Scientist: The target is the Pathogenicity locus protein from Bacillus weihaiensis: MKNKTPKLPLSQEQKSLLRKKKMKICDIHRLHIEEIQEIFSLTIEEAKTLKGLASFQAIPSIGYELAYKMVHLLGFYRVDQLRMKKWPDVFQQLEQTLGCWTDSCVEDQIICIIHHVNNPDSEKVWYDFTQERKEYRMKHGYPDTRPTMPWYEK

The starting nanobody, numbered sequentially along its chain: QVQLVESGGGLVQAGGSLRLSCAASGFNSSVWRMEWYRQAPGKEREGVAGISDSGHGTRYADSVKGRFTISRDNAKNTVYLQMNSLKPEDTAVYYCNVEVERPRRGSRDYWGQGTQVTVSA

This is the structural model for those sequences.
């Protein structure tokens, strides 16, 4: 995994606690939830949120906006929760939760996340999956239940 | 009736800069993803940079990272490619590609006619 610094909702006091422990913001995703609770004096739910946001952003090319969707809209707080999931199902779940269909880059990023769940050492980025998405949707289309409202009209 | 008009190409010395524009029209919606491709003589067309519908996702080919910046203006349906520190190997015809989402079927690609960029030594 790259050592990029995720965007996280940390106060200056929380950043100071990391420095006291000689830890970087990019190290948070490696901590267990209980460790996050202890270091920051957080509730379990706050620690789950922070763990999830950090963990998804540790994936190459995955930023805060998609991490937010995974954590706050879909309720995933550990990457391994996705091990048994297939990307078309996760993308469908996201669009059902949003109530709208969303742009193809979001779909490509979901594919990227699922790829990294099963290939932790991969350096592939979300745009490496654009061709796979196009081929899949050319062959299978989208479910009949796909929301008809576009994201830009919500 | 989708139309794509590239502009901003030209002749520039190595180390120079150019800004390409791709103006898109003829959409019934603003749901589109735009990418720049380039094709040098005798080579296959290659992806250079891309930007998502929302503007939050960008990508760059390794050969242009740090030198090129893609951006978009949704009000004008226009995507820009700022090309800095140009090298002779950047010489190519640059094409914009628009991917238009279709809710039931997969996306559809549209291509512009291209604009020539020539970088002299």

All structures and binding outcomes here come from computational prediction, and none has been measured.

The first round is S52F, in the binder's CDR2. How does it fare?

Colleague: It is predicted to boost binding greatly and becomes the parent, the design to beat. The starting nanobody has no reliable placement on the target, whereas Phe52 rests against the target's Cys105 and Trp126. An aromatic ring probably covers that nonpolar patch as a small serine cannot.

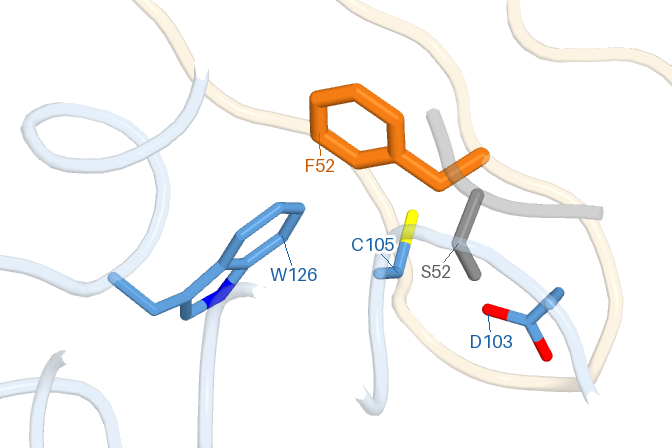
S52F beside target Asp103, Cys105 and Trp126, with the old side chain gray, the new one orange and target residues blue. Each close-up shows one of several predicted models, with close polar atoms joined by dashes; some don't hold up in repeat predictions, and the text doesn't count them.

Scientist: What about S54V with E101K?

Colleague: The calculation strongly disfavors the pair. In the parent, Ser54 touches the target's Trp151, while Glu101 in CDR3 lies against target Trp101, Asp103 and Ser104, hydrogen bonding to that serine's side chain and backbone. The variant has no dependable pose. Lysine likely cannot accept those bonds, though the valine may also contribute.

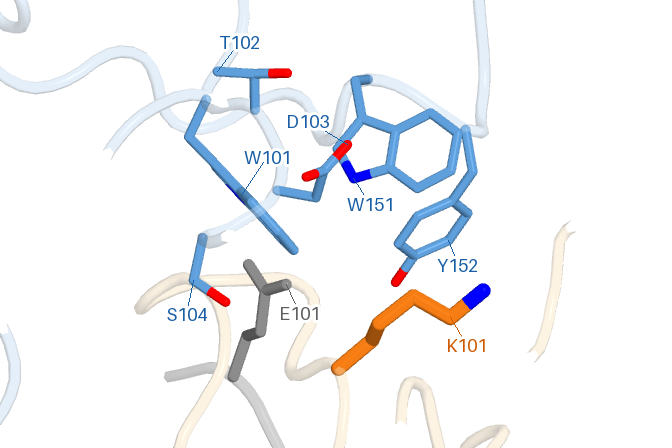
E101K with target Trp101, Asp103 and Ser104.

Scientist: And F52V together with E101H?

Colleague: That scores far below the parent. Val52 keeps the target's Trp126 but loses Cys105. His101 gives up the bonds to target Ser104, meeting Tyr142 and bonding to Arg146 instead. The binder's His56 also loses its hydrogen bonds to target Asp103 and Gln109, so the damage may have several sources.

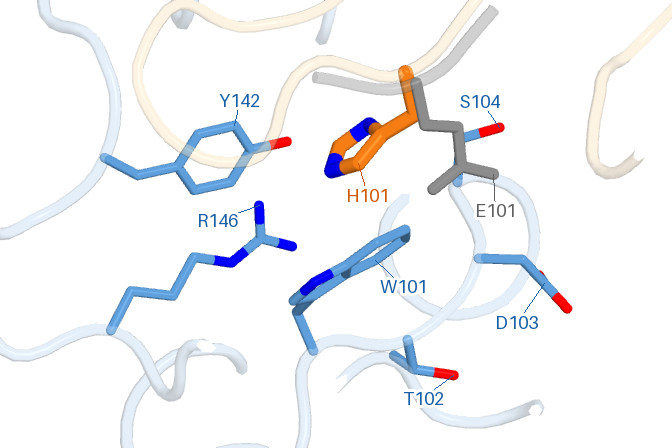
E101H with target Ser104, Tyr142 and Arg146.

Scientist: Next come N28E and E99Y.

Colleague: They are predicted to impair binding severely, leaving no credible pose. Asn28 in CDR1 has no lasting contact to lose, but Glu99 in CDR3 forms salt bridges with the target's Arg133 and Lys134 and a hydrogen bond to Ser104. Removing that negative charge is the likelier cause.

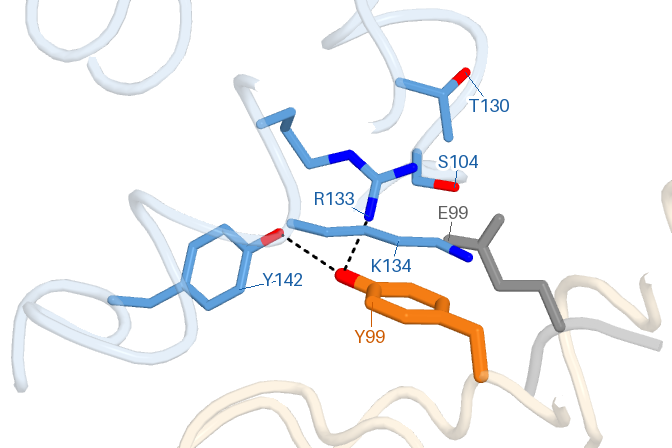
E99Y near target Ser104, Arg133 and Lys134.

Scientist: How do V100I and E101D do?

Colleague: The calculation favors them, and both pass into the new parent. Neither side chain at 100 holds onto the target. Asp101 keeps both bonds to target Ser104, and the shorter acid no longer crowds the like charge of target Asp103, which may explain the gain. The binder's Arg102 adds a backbone hydrogen bond to target Arg146, while Glu99 loses its bonds to Ser104 and Lys134. The two substitutions' effects cannot be separated.

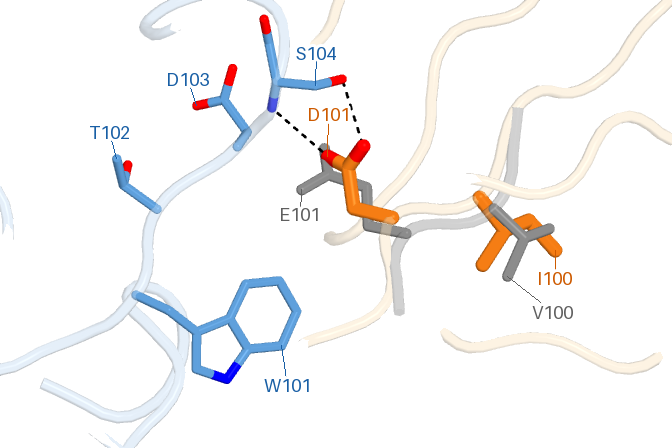
E101D and V100I with target Trp101, Asp103 and Ser104.

Scientist: What happens with D53Y and E99K?

Colleague: Predicted binding diminishes sharply, and the model finds no trustworthy pose. Asp53 only grazes the target's Trp151, but Glu99 pairs with target Arg133. A lysine there would bring positive charge to Arg133 and Lys134, so repulsion is plausible, although Tyr53 could share the blame.

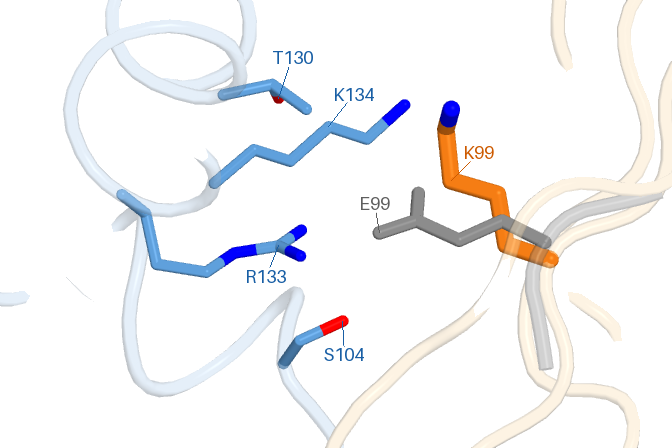
E99K laid onto the parent's pose, near target Arg133 and Lys134.

Scientist: Then S30F with F52T?

Colleague: This variant ranks far below the parent in the calculation. Position 30 in CDR1 trades contact with the target's Tyr152 for Trp151. Thr52 only brushes target Cys105 and loses Trp126, suggesting that a ring added at 30 does not make up for the one removed at 52.

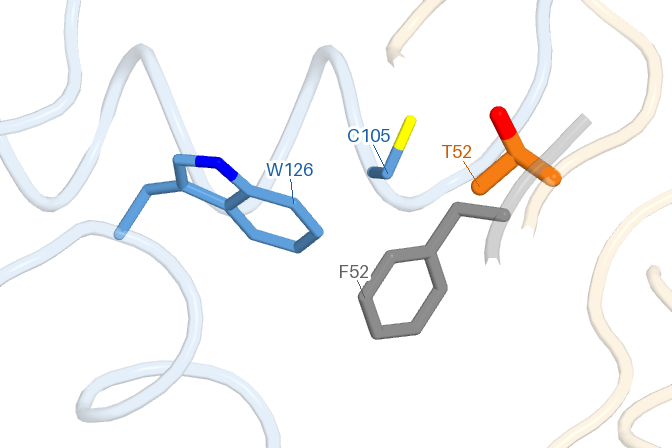
F52T beside target Cys105 and Trp126.

Scientist: What do S30Q and D101H give?

Colleague: A large drop in predicted binding. Gln30 scarcely reaches the target's Tyr152, where the serine rests. His101 again exchanges the bonds to target Ser104 for contacts with Tyr142 and Arg146. The binder's Arg104 gains a bond to the backbone of Arg146, but Arg102 loses its own link there. These new contacts seem poor replacements for the old.

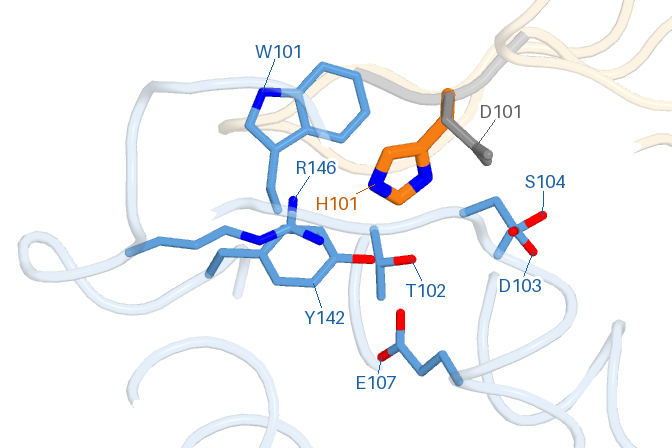
D101H with target Ser104, Tyr142 and Arg146.

Scientist: And D101Y alone?

Colleague: It is heavily disfavored by the calculation, and no convincing pose remains. This single substitution shows that position 101 matters in itself. A bulky tyrosine presumably cannot fit where the small acid bonds to the target's Ser104.

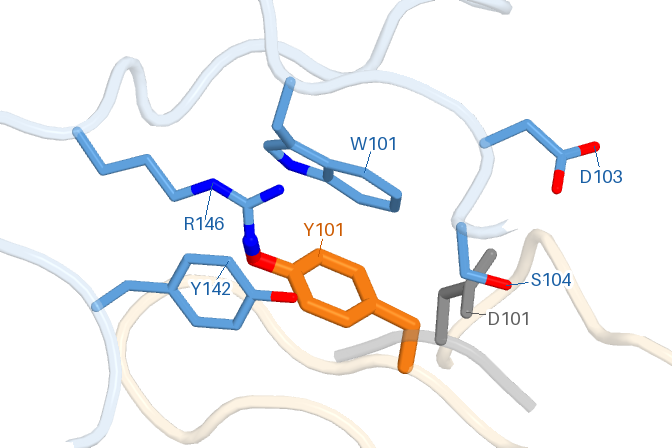
D101Y among target Trp101, Asp103 and Ser104.

Scientist: How does F52P compare?

Colleague: It scores far below the parent. Pro52 has no stable target contact, losing both Cys105 and Trp126, and the binder's His56 loses its hold on target Asp103, Cys105 and Gln109. Binder Arg33 picks up Cys105 and Glu99 regains its Lys134 salt bridge, but that is not enough. The ring may support neighboring CDR2 contacts, or proline may distort the loop.

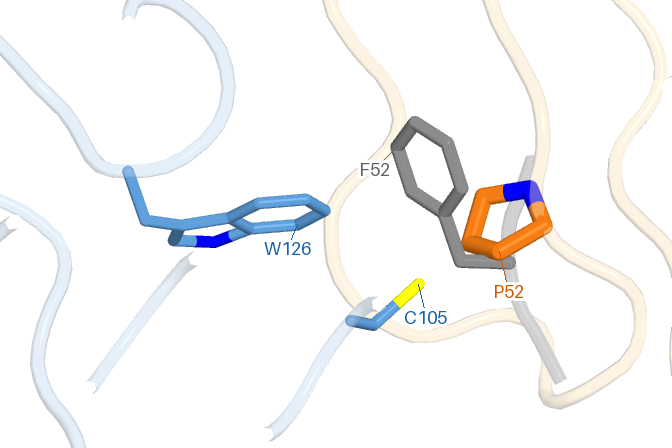
F52P beside target Cys105 and Trp126.

Scientist: What about S107L, in CDR3?

Colleague: It is predicted to impair binding greatly. Ser107 hydrogen bonds to the target's Arg133, and with leucine the model cannot settle on a pose. Leucine lacks the hydroxyl and adds nonpolar bulk beside a charged group, and either could be responsible.

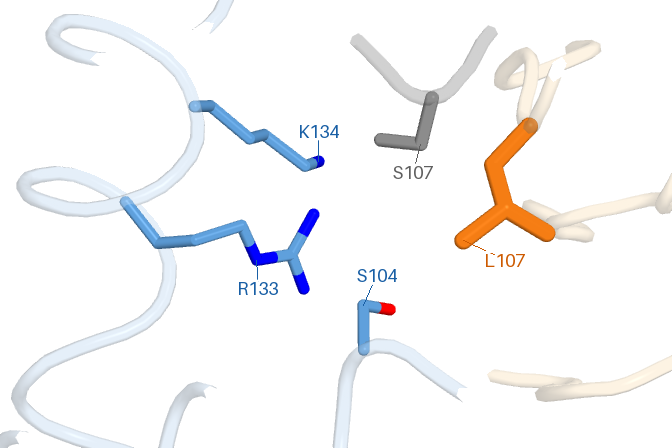
S107L laid onto the parent's pose, near target Arg133 and Lys134.

Scientist: Next is F52V with S54D.

Colleague: The calculation puts this pair far below the parent. Val52 now reaches the target's Cys105 but not Trp126, again covering only part of the patch. Ser54 merely skims target Trp151, whereas Asp54 sits close to target Asp103, where the two acids probably repel. The binder's His56 and Asp101 both lose contact with Asp103.

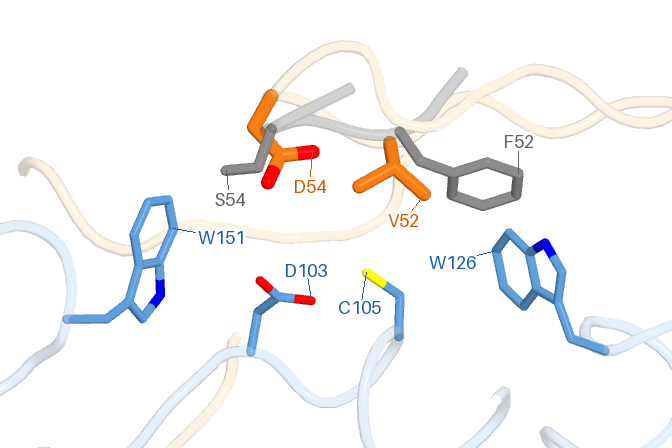
F52V and S54D with target Asp103, Cys105, Trp126 and Trp151.

Scientist: And N28E combined with S54G?

Colleague: That scores about level with the parent, which stays. Only faint contacts go at these positions, Asn28 with the target's Tyr152 and Ser54 with Trp151. The binder's Arg33 moves its hydrogen bond from target Thr130 to Ser104 and touches Cys105, while Glu99 regains the Lys134 salt bridge. Tolerance of Glu28 here points toward Tyr99 as the trouble in the fourth round.

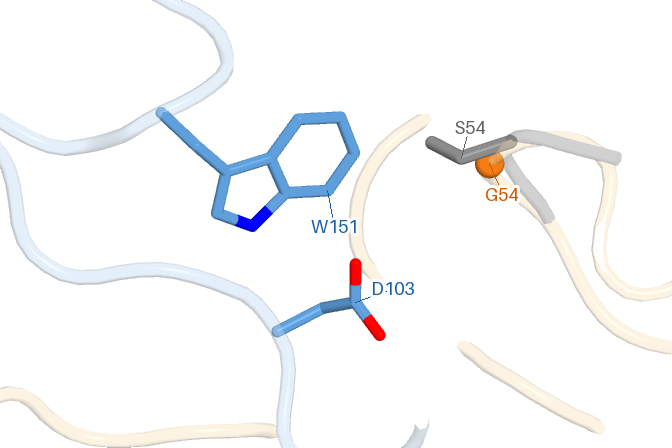
S54G near target Asp103 and Trp151.

Scientist: What do D53P and G106P do?

Colleague: They are predicted to improve binding, and both are carried forward. Pro53 rests on the target's Trp151, which the aspartate hardly reaches. In CDR3, Gly106 just grazes target Arg137 and Tyr142, whereas Pro106 sits against Arg137 and Met138. In CDR1, Val31 gains contact with target Trp151, and Trp32 with Trp101 and Tyr152, though binder Arg104 loses a backbone bond to Tyr142. Prolines offer nonpolar surface and may stiffen the loops, but neither can be credited alone.

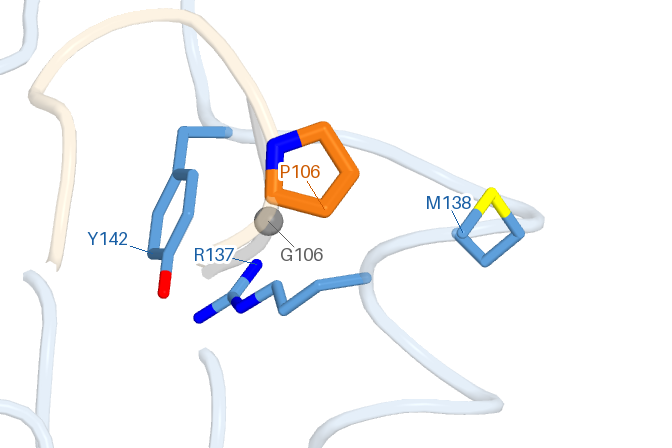
G106P with target Arg137, Met138 and Tyr142.

Scientist: How about F52S and D109R?

Colleague: Together they are predicted to diminish binding greatly. In this parent Phe52 spans the target's Cys105, Trp126 and Tyr127, and serine keeps only Trp126. Asp109 in CDR3 forms a salt bridge with target Lys134, which arginine replaces with a meeting of positive charges. Binder Glu99 also switches its salt bridge from Arg133 to Lys134. Both substitutions plausibly hurt.

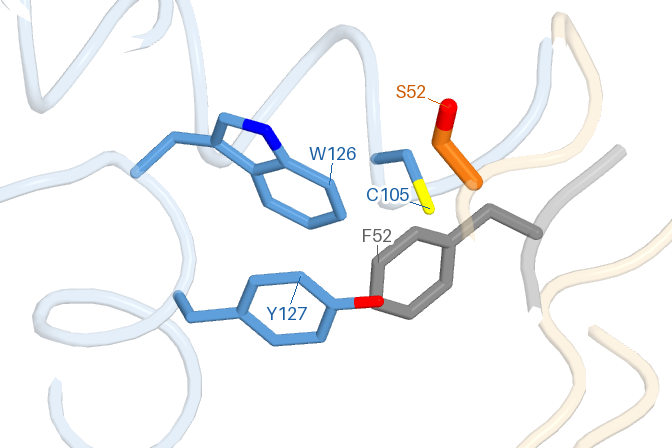
F52S beside target Cys105, Trp126 and Tyr127.

Scientist: What does E99Y do by itself?

Colleague: The calculation strongly disfavors it. Tyr99 lies against the target's Arg133 and Lys134 and hydrogen bonds to Arg133, but the salt bridge is gone. Binder Ser107 also loses its bond to Arg133, and Phe52 slips off target Tyr127. This basic patch seems to need an opposite charge more than extra contact.

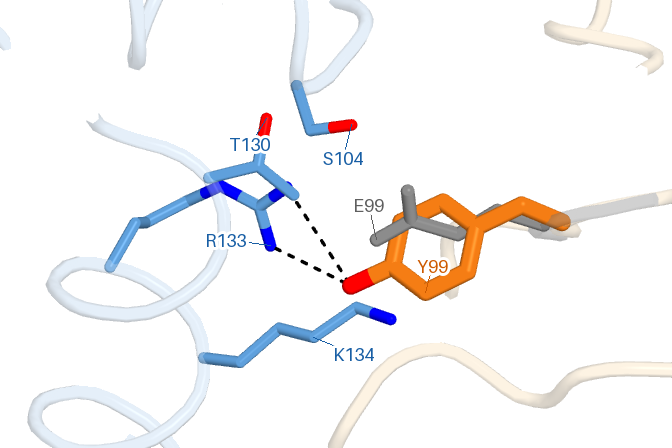
E99Y with target Arg133 and Lys134.

Scientist: And E99A with D109L?

Colleague: That variant scores far below the parent. Neither new side chain keeps a hold on the target, so the salt bridges to Arg133 and Lys134 both vanish. The pose shifts, parting binder Phe52 from Tyr127, Pro53 from Trp151 and Asp101 from Trp101. The acids may help position the whole nanobody.

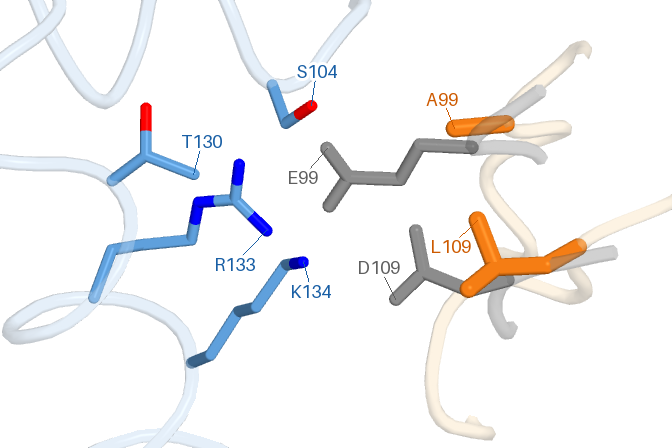
E99A and D109L near target Arg133 and Lys134.

Scientist: What about F52Y?

Colleague: Predicted binding is essentially unchanged, and the parent keeps phenylalanine. Tyr52 still covers the target's Cys105 and Trp126 but loses Tyr127, while binder Pro53 gains contact with target Asp103. The ring appears to be what counts, with no evident benefit from the hydroxyl.

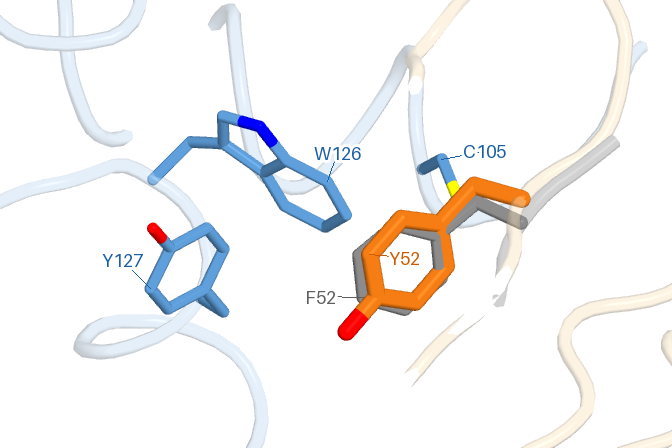
F52Y beside target Cys105, Trp126 and Tyr127.

Scientist: Which design is best overall?

Colleague: The one carrying S52F, D53P, V100I, E101D and G106P. It scores far above the start and has a confidently predicted interface. Its sequence is: QVQLVESGGGLVQAGGSLRLSCAASGFNSSVWRMEWYRQAPGKEREGVAGIFPSGHGTRYADSVKGRFTISRDNAKNTVYLQMNSLKPEDTAVYYCNVEIDRPRRPSRDYWGQGTQVTVSA

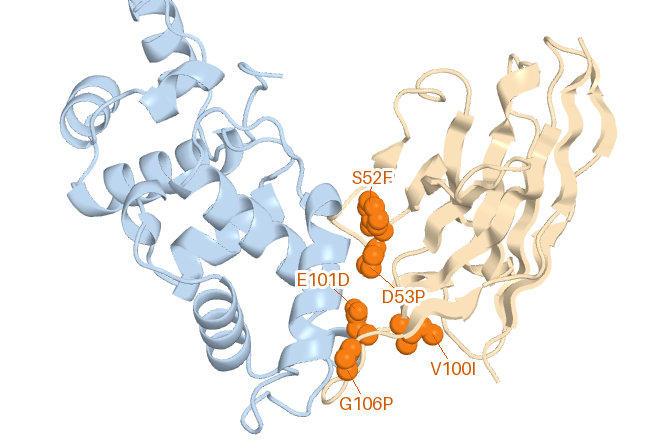
The final complex, with the target pale blue, the binder pale orange and side chains that differ from the start as orange spheres.

Scientist: So what does this target want from a binder?

Colleague: The predictions favor an aromatic ring at binder position 52, phenylalanine or tyrosine, over the target's Cys105 and Trp126. They favor a small acid at 101 bonding to target Ser104. Facing the target's Arg133 and Lys134, they favor Glu99, a hydroxyl at 107 and probably Asp109, whose replacements all come paired with other substitutions. Prolines at 53 and 106 are favored as a pair, against target Trp151 and against Arg137 and Met138.

The modelled interface also draws on binder Val31 and Trp32 against the target's aromatic residues, Arg33 paired with target Asp108, His56 bonded to Asp103 and Gln109, and binder residues 102 to 104 along the loop around target Arg146. Those roles are not tested by substitution. Positions 28 and 54 accept glutamate and glycine together.

The calculations argue against removing the ring at 52, placing bulky or positive residues at 101, putting leucine at 107, and neutralizing or reversing the acids that face the basic patch. An added acid at 54, close to the target's Asp103, also looks best avoided.